A small protein surface that mixes charged, polar and aromatic side chains poses an awkward chemical problem: a binder has to cover the greasy parts while compensating every polar group it takes away from water. The target here is such a protein, a PG0870-related protein from Bacteroides (possibly a single domain of it), and the binder is an antibody Fv.

Target sequence: MNYQLEKYHGVSSRHQCPKCGDKHSFAYYIGDDGSILNKAVGRCNHESSCGYHYTPKQYFIDNPDVQMFKA

Starting design: VH: EVQLVQSGAEVKKPGASVKVSCKASGYTFTDYIMHWVRQAPGQGLEWIGGIDLEDDMIFYRRKFQGRVTMTADTSTSTVYMELSSLRSEDTAVYYCARRRNLKYYLDYWGQGTLVTVSS VL: DVQVTQSPSSLSASVGDRVTITCRSSESFRNKYLKNNLSWYLHKPGKAPQLLIYEASNRASGVPDRFSGSGSGTDFTLTISSLQPEDFATYYCQQGQVYSNTFGQGTKVEIK

The predicted pose of the binder on its target:
Amino acid sequence: MNYQLEKYHGVSSRHQCPKCGDKHSFAYYIGDDGSILNKAVGRCNHESSCGYHYTPKQYFIDNPDVQMFKA
Amino acid sequence: EVQLVQSGAEVKKPGASVKVSCKASGYTFTDYIMHWVRQAPGQGLEWIGGIDLEDDMIFYRRKFQGRVTMTADTSTSTVYMELSSLRSEDTAVYYCARRRNLKYYLDYWGQGTLVTVSS
Amino acid sequence: DVQVTQSPSSLSASVGDRVTITCRSSESFRNKYLKNNLSWYLHKPGKAPQLLIYEASNRASGVPDRFSGSGSGTDFTLTISSLQPEDFATYYCQQGQVYSNTFGQGTKVEIK
């Protein structure tokens, strides 16, 4: 499964940042099937003041002991 | 007021299955993640897994992989945990407990459901 | 697996004593952008666990101010400043990762 940052296509494509809390600054990583991996996995566009960027690679490294799937 | 009300105690034989329910009220059910945690007699708290009720992501601790199934019914605001191939060591009190997405603490817990596995 | 170790496993104390319980996690919260993700719970026989402290130092709603939490990274402390008779219980710390949870083995606090 390949994950890419959601490209901007209006306000609905930006979400609340887990770190700074801005409601429209956070892009999720979107899989080939259109699913998000997790609401903590993405990038805040406030690069200098927030800098949050939690990648799919790091997420999988961090969660090796949990089976995850979509119902 | 937030309430998590669980189904009643169960007595099962080894090899059987048990399905525990957890009915939520007093909050927006689909905004939260429901976890299951158990406590065997004389033991500490052991995390089992959970279900994210917003995006239907399910996650199990690998120890329980293949034996646990978690489901939800949003029309009744109820989460279910089914544990199969029961063994005597599965005797425990089973708790549901909720958390918000992006928060990693369990703020409200159900009253617990005793499951006893005996021959 | 994250391992979480509490110390001591049990203790006895008198009403009015200051009680300190420590929690050590084998690793910090893996998402380096988010802070202190350790919580403390009180568990009395026959009752559900009760959240006391979240995010290392914040008291949950309705929790008396004699309970305080501190620490960061891998080392955390729960303090009860003046032990009351209703405080005998087993206390658990919990380290959460994005989905997974690990509880310490528990600390049983007994009132003399």

All structures and binding effects described here are computed, not measured. Binder residues carry a VH or VL label, unlabelled residues belong to the target, and numbering runs sequentially along each chain instead of following an antibody scheme. Each variant is built on the best design so far, called the reference, and compared with it.

What VL Val98→Pro is predicted to do to binding is strengthen it. The starting design has no reliably modelled position on the target, whereas this variant settles with its CDR-L3 proline against Asn38 and Tyr59 and a backbone hydrogen bond to Asn38. Proline restricts the backbone, so it may hold the loop in a shape that fits this patch. The variant becomes the reference.

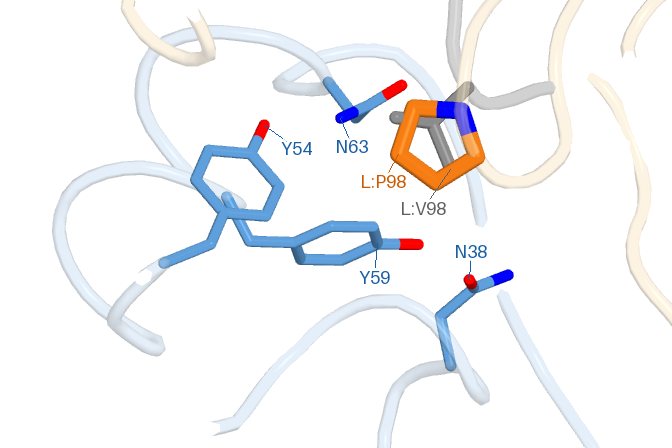
VL Val98→Pro beside Asn38, Tyr54, Tyr59 and Asn63, with the old side chain in gray, the new one in orange and target residues in blue. Only one of the repeated predictions is pictured each time, with dashes for its possible hydrogen bonds; the text goes by what most predictions agree on, which may be fewer bonds.

VH Arg99→Glu on this target: a probable improvement in predicted binding. Neither side chain keeps hold of the target from this CDR-H3 position, but contacts shift elsewhere: VH Asn101 gains a hydrogen bond to Lys39, for example, while VH Leu102 leaves Gln16 and Pro18. Reversing the charge may reshape the loop or suit a lysine-bearing surface, though no direct contact explains the gain. The replacement is kept.

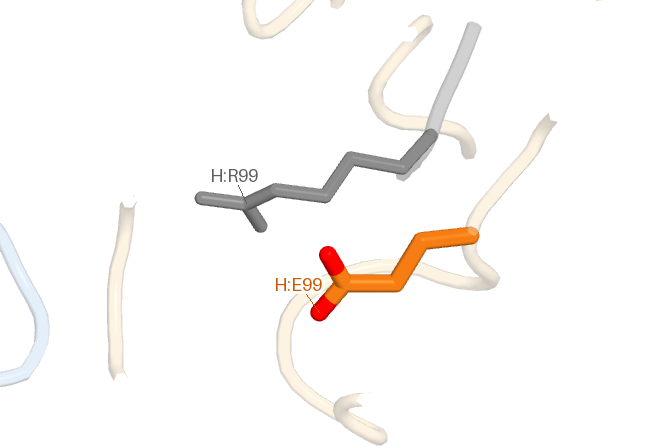
VH Arg99→Glu, with no target residue near enough to draw.

Carrying VL Ser100→Gly, the binder is expected to bind far worse than the reference. The CDR-L3 serine hydrogen bonds to Asn63, and with glycine there is no dependable model of the complex. Losing the hydroxyl and loosening the backbone could both contribute, and serine stays.

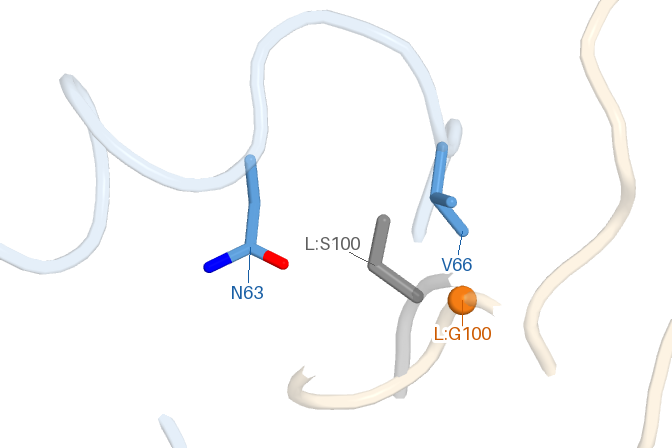
VL Ser100→Gly near Asn63 and Val66.

The VL Tyr99→Asp variant is predicted to show much weaker binding than the reference. The tyrosine, also in CDR-L3, rests against Asn38, Lys39 and Met68, while the aspartate variant finds no convincing placement. Even with a lysine nearby, a short carboxylate is probably costly to bury beside methionine.

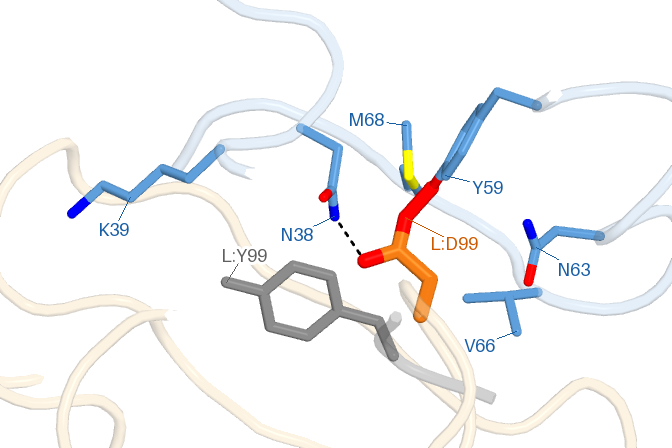
VL Tyr99→Asp among Asn38, Lys39, Tyr59 and Met68.

Introduced into this binder, VH Glu54→Ile is a large setback for computed binding. The CDR-H2 glutamate forms a salt bridge with Lys39, which isoleucine cannot do, and the arrangement of the complex becomes uncertain. That charge pair appears to be an anchor.

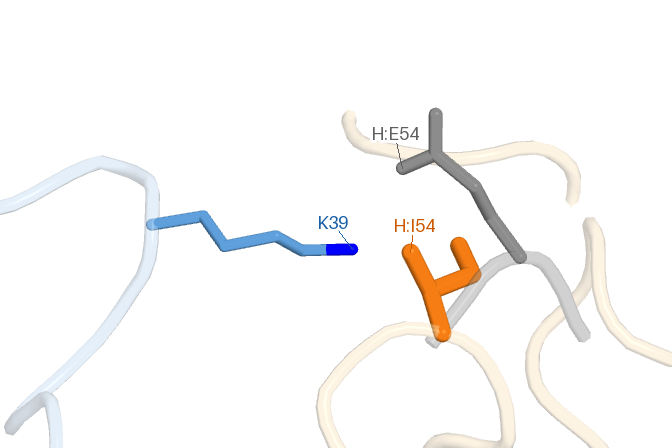
VH Glu54→Ile next to Lys39.

The complex between the target and the VH Tyr104→Phe variant is modelled as tighter than that of the reference. The CDR-H3 tyrosine only grazes Ala40, and phenylalanine makes no persistent contact at this stage. Elsewhere, VH Asp55 meets Lys39 and VH Met57 moves from Asn38 to Met68. Removing the hydroxyl may let the loops settle differently, but the cause is unclear. This variant is the new reference.

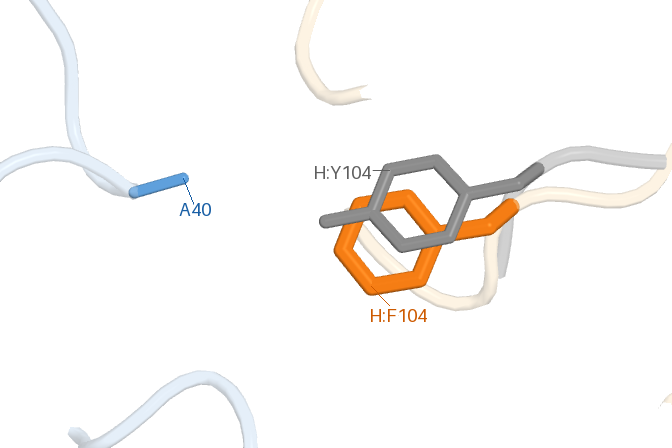
VH Tyr104→Phe near Ala40.

The predicted effect of VH Ile58→Tyr + VL Phe29→Asn is to weaken binding. In CDR-H2, tyrosine preserves isoleucine's backbone hydrogen bond with Phe69 and its packing against Phe69 and Ala71. In CDR-L1, asparagine touches Asp62 as phenylalanine does. The losses lie elsewhere, including the backbone bond between VH Asp56 and Ala71, and neither replacement can be blamed alone.

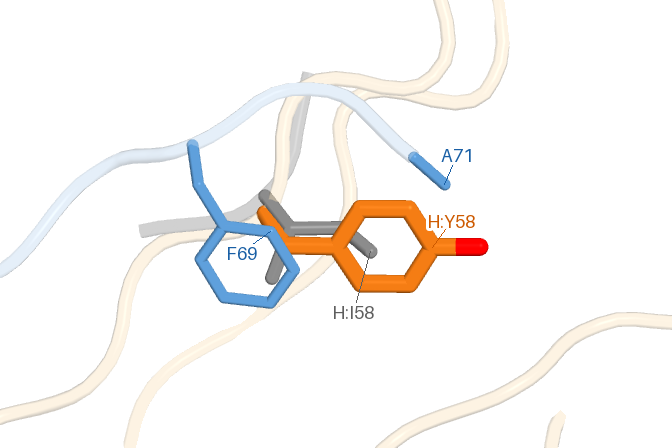
VH Ile58→Tyr beside Phe69 and Ala71.

For VL Ser28→Asp, the forecast is a probable large impairment. This CDR-L1 serine lies at the very edge of contact with Asp62, and the variant has no well-defined bound position. Repulsion between the carboxylates is a plausible reason: a residue that contributes little can still be a poor place for a charge.

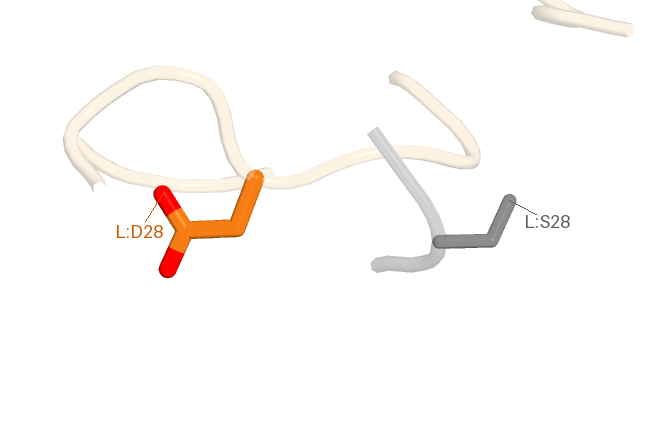
VL Ser28→Asp, with the variant overlaid on the earlier design's pose and no target residue close enough to show.

With VL Asn31→Ser, the binder is predicted to bind worse than the reference. The CDR-L1 asparagine hydrogen bonds to Tyr52 and leans on Tyr54, whereas serine makes no lasting contact. It is still polar, but apparently too short to reach.

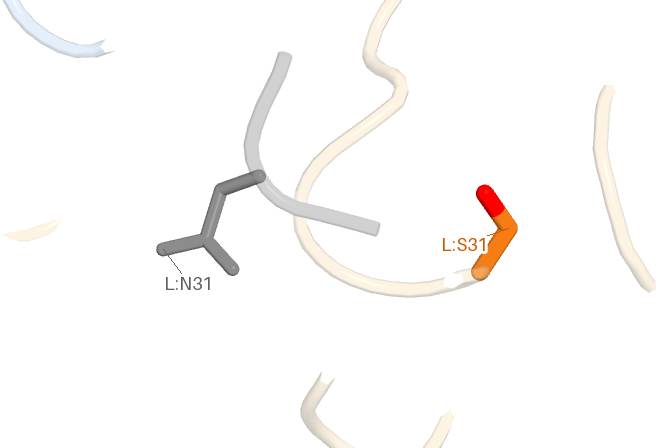
VL Asn31→Ser, with the old binder overlaid on the new pose and no target residue within drawing range.

The VL Leu34→Phe variant is expected to show weaker binding than the reference. Leucine has no regular partner on the target, while phenylalanine reaches Tyr52 and Tyr54. However, its CDR-L1 neighbours give up packing, VL Phe29 with Asp62 and VL Tyr33 with Lys19 and Gly51. The larger ring seems to win its contacts by displacing the rest of the loop.

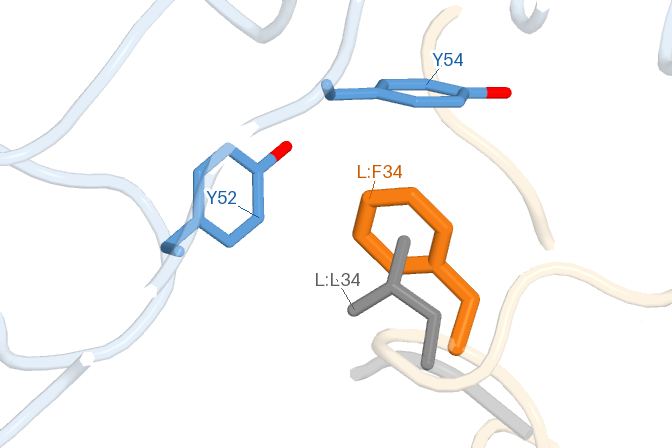
VL Leu34→Phe beside Tyr52 and Tyr54.

In this binder, VH Ile58→Arg is a roughly neutral change for predicted binding. Arginine loses contact with Ala71 but retains both the backbone hydrogen bond and the packing with Phe69. Its long hydrocarbon stem can probably stand in for isoleucine against the ring. With no clear gain, the reference keeps isoleucine.

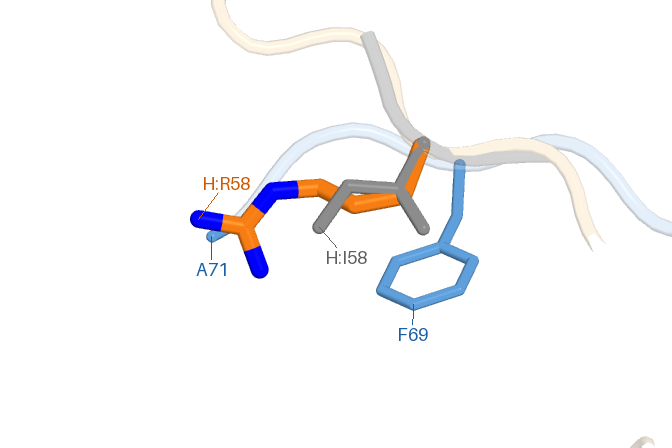
VH Ile58→Arg beside Phe69 and Ala71.

The complex with the VL Tyr99→His variant is computed to be about as tight as that of the reference. Histidine keeps tyrosine's packing against Asn38 and Met68 and adds hydrogen bonds to Asn38, Tyr59 and the backbone of Leu37. Meanwhile, VH Asn101 loses its bond to Lys39. New hydrogen bonds must repay the cost of shedding water, which may help explain the even result. The reference is unchanged.

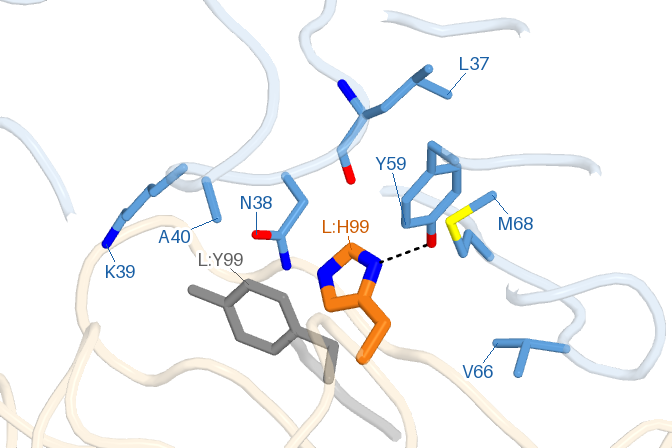
VL Tyr99→His among Leu37, Asn38, Tyr59 and Met68.

What VH Leu102→Phe + VL Tyr33→Asp does to modelled binding is weaken it sharply. In CDR-H3, phenylalanine keeps leucine's contacts with Lys39 and Ala40 and adds Pro18. In CDR-L1, aspartate gains a salt bridge with Lys19 but loses tyrosine's packing against Gly51 and its hydrogen bond to that residue's backbone. The new charge pair may be poor compensation for the ring, though the paired replacements leave the cause unresolved.

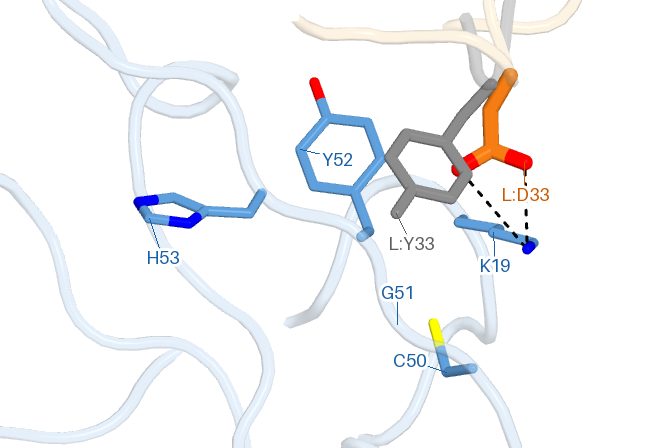
VL Tyr33→Asp near Lys19, Gly51, Tyr52 and His53.

VH Phe59→Gly + VL Tyr99→Thr on this target: a probable improvement, as modelled. Both original rings lie against Met68. The CDR-H2 glycine only skims Val66, Gln67 and Met68, while threonine retains contact with Met68 and hydrogen bonds to Tyr59. Elsewhere, VH Asp55 forms a salt bridge with Lys39 and VH Leu102 reaches Gln16. Less bulk around Met68 may let the Fv seat better, but the credit belongs to the pair, and both are carried forward.

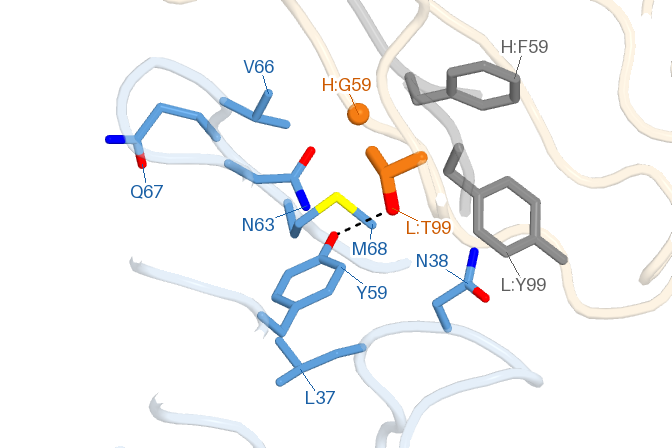
VH Phe59→Gly + VL Tyr99→Thr around Asn38, Tyr59, Val66, Gln67 and Met68.

Carrying VH Ile58→Ser, the binder is predicted to bind far worse than the reference. The backbone hydrogen bond with Phe69 survives, but the packing against Phe69 and Ala71 disappears. Since arginine is tolerated here, the likely requirement is a side chain long enough to cover Phe69.

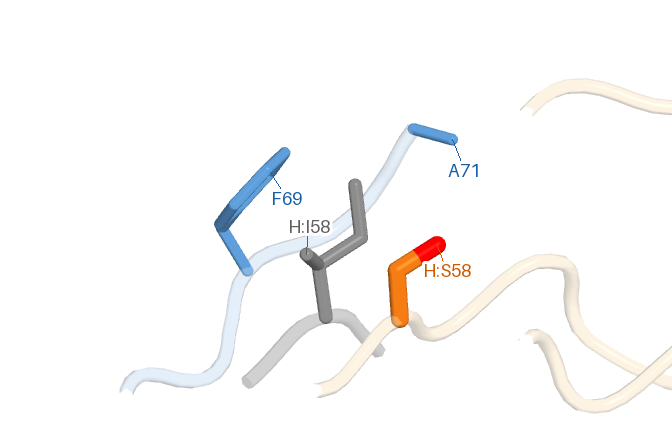
VH Ile58→Ser beside Phe69 and Ala71.

The VH Gly59→Phe + VH Leu102→Gly variant is expected to show much weaker binding than the reference. The restored phenylalanine presses against Val66 and Met68. Leucine's spread over Gln16, Pro18, Lys39 and Ala40 shrinks to glancing contact with glycine, and VH Asp52 and VH Asp55 lose their salt bridges with Lys39. Renewed crowding, the missing leucine or both could be unsettling that lysine's surroundings.

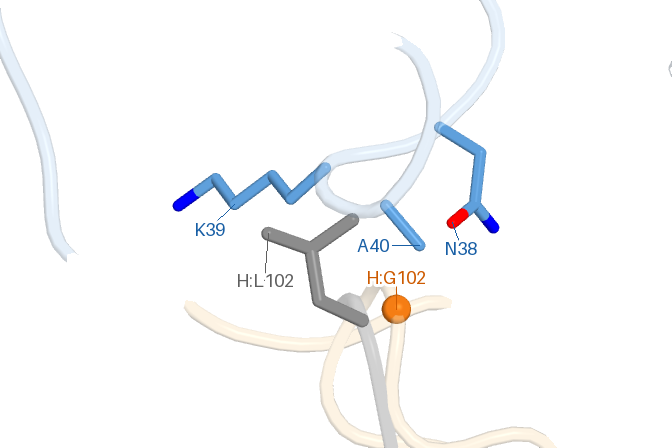
VH Leu102→Gly near Asn38, Lys39 and Ala40, with the old binder overlaid on the new pose.

The best design overall is VH Phe59→Gly + VH Arg99→Glu + VH Tyr104→Phe + VL Val98→Pro + VL Tyr99→Thr. It is predicted to bind far better than the start, through a confidently modelled interface.

Final design: VH: EVQLVQSGAEVKKPGASVKVSCKASGYTFTDYIMHWVRQAPGQGLEWIGGIDLEDDMIGYRRKFQGRVTMTADTSTSTVYMELSSLRSEDTAVYYCARERNLKFYLDYWGQGTLVTVSS VL: DVQVTQSPSSLSASVGDRVTITCRSSESFRNKYLKNNLSWYLHKPGKAPQLLIYEASNRASGVPDRFSGSGSGTDFTLTISSLQPEDFATYYCQQGQPTSNTFGQGTKVEIK

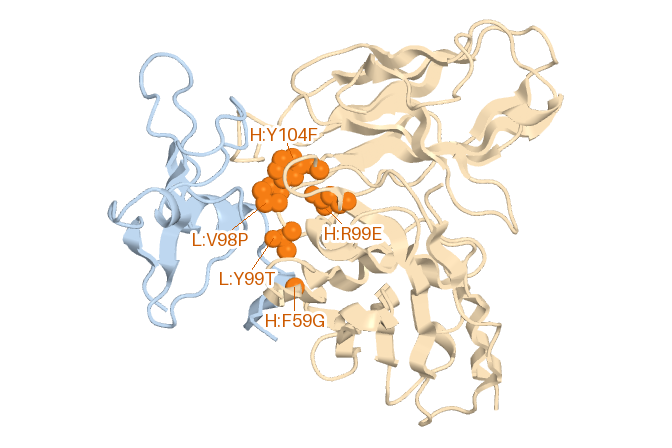
The whole final complex, with the target in pale blue, the binder in pale orange and side chains that differ from the start as orange spheres.

The predictions favor a binder that surrounds Lys39 with carboxylates, at VH Asp52, VH Glu54 and VH Asp55, with hydrophobic VH Leu102 alongside. They also favor backbone pairing with the target's C-terminal strand, through VH Asp56, VH Ile58, VH Tyr60 and VH Arg62, backed by a side chain at VH 58 with enough hydrocarbon to lie against Phe69. Glutamate at VH 99 and phenylalanine at VH 104 are preferred too, probably for indirect reasons.

On the light chain, the favored pattern is a rigid VL Pro98, an uncharged residue at VL 99 (best as threonine paired with VH Gly59) and VL Ser100 bonding to Asn63. VL Asn31 and VL Tyr33 supply polar reach and an aromatic surface around Gly51 and Tyr52. The changes to avoid are aspartate at VL 28 or VL 99, loss of the acid at VH 54, extra bulk at VL 34, and shorter side chains at VH 58, VL 31 or VL 100.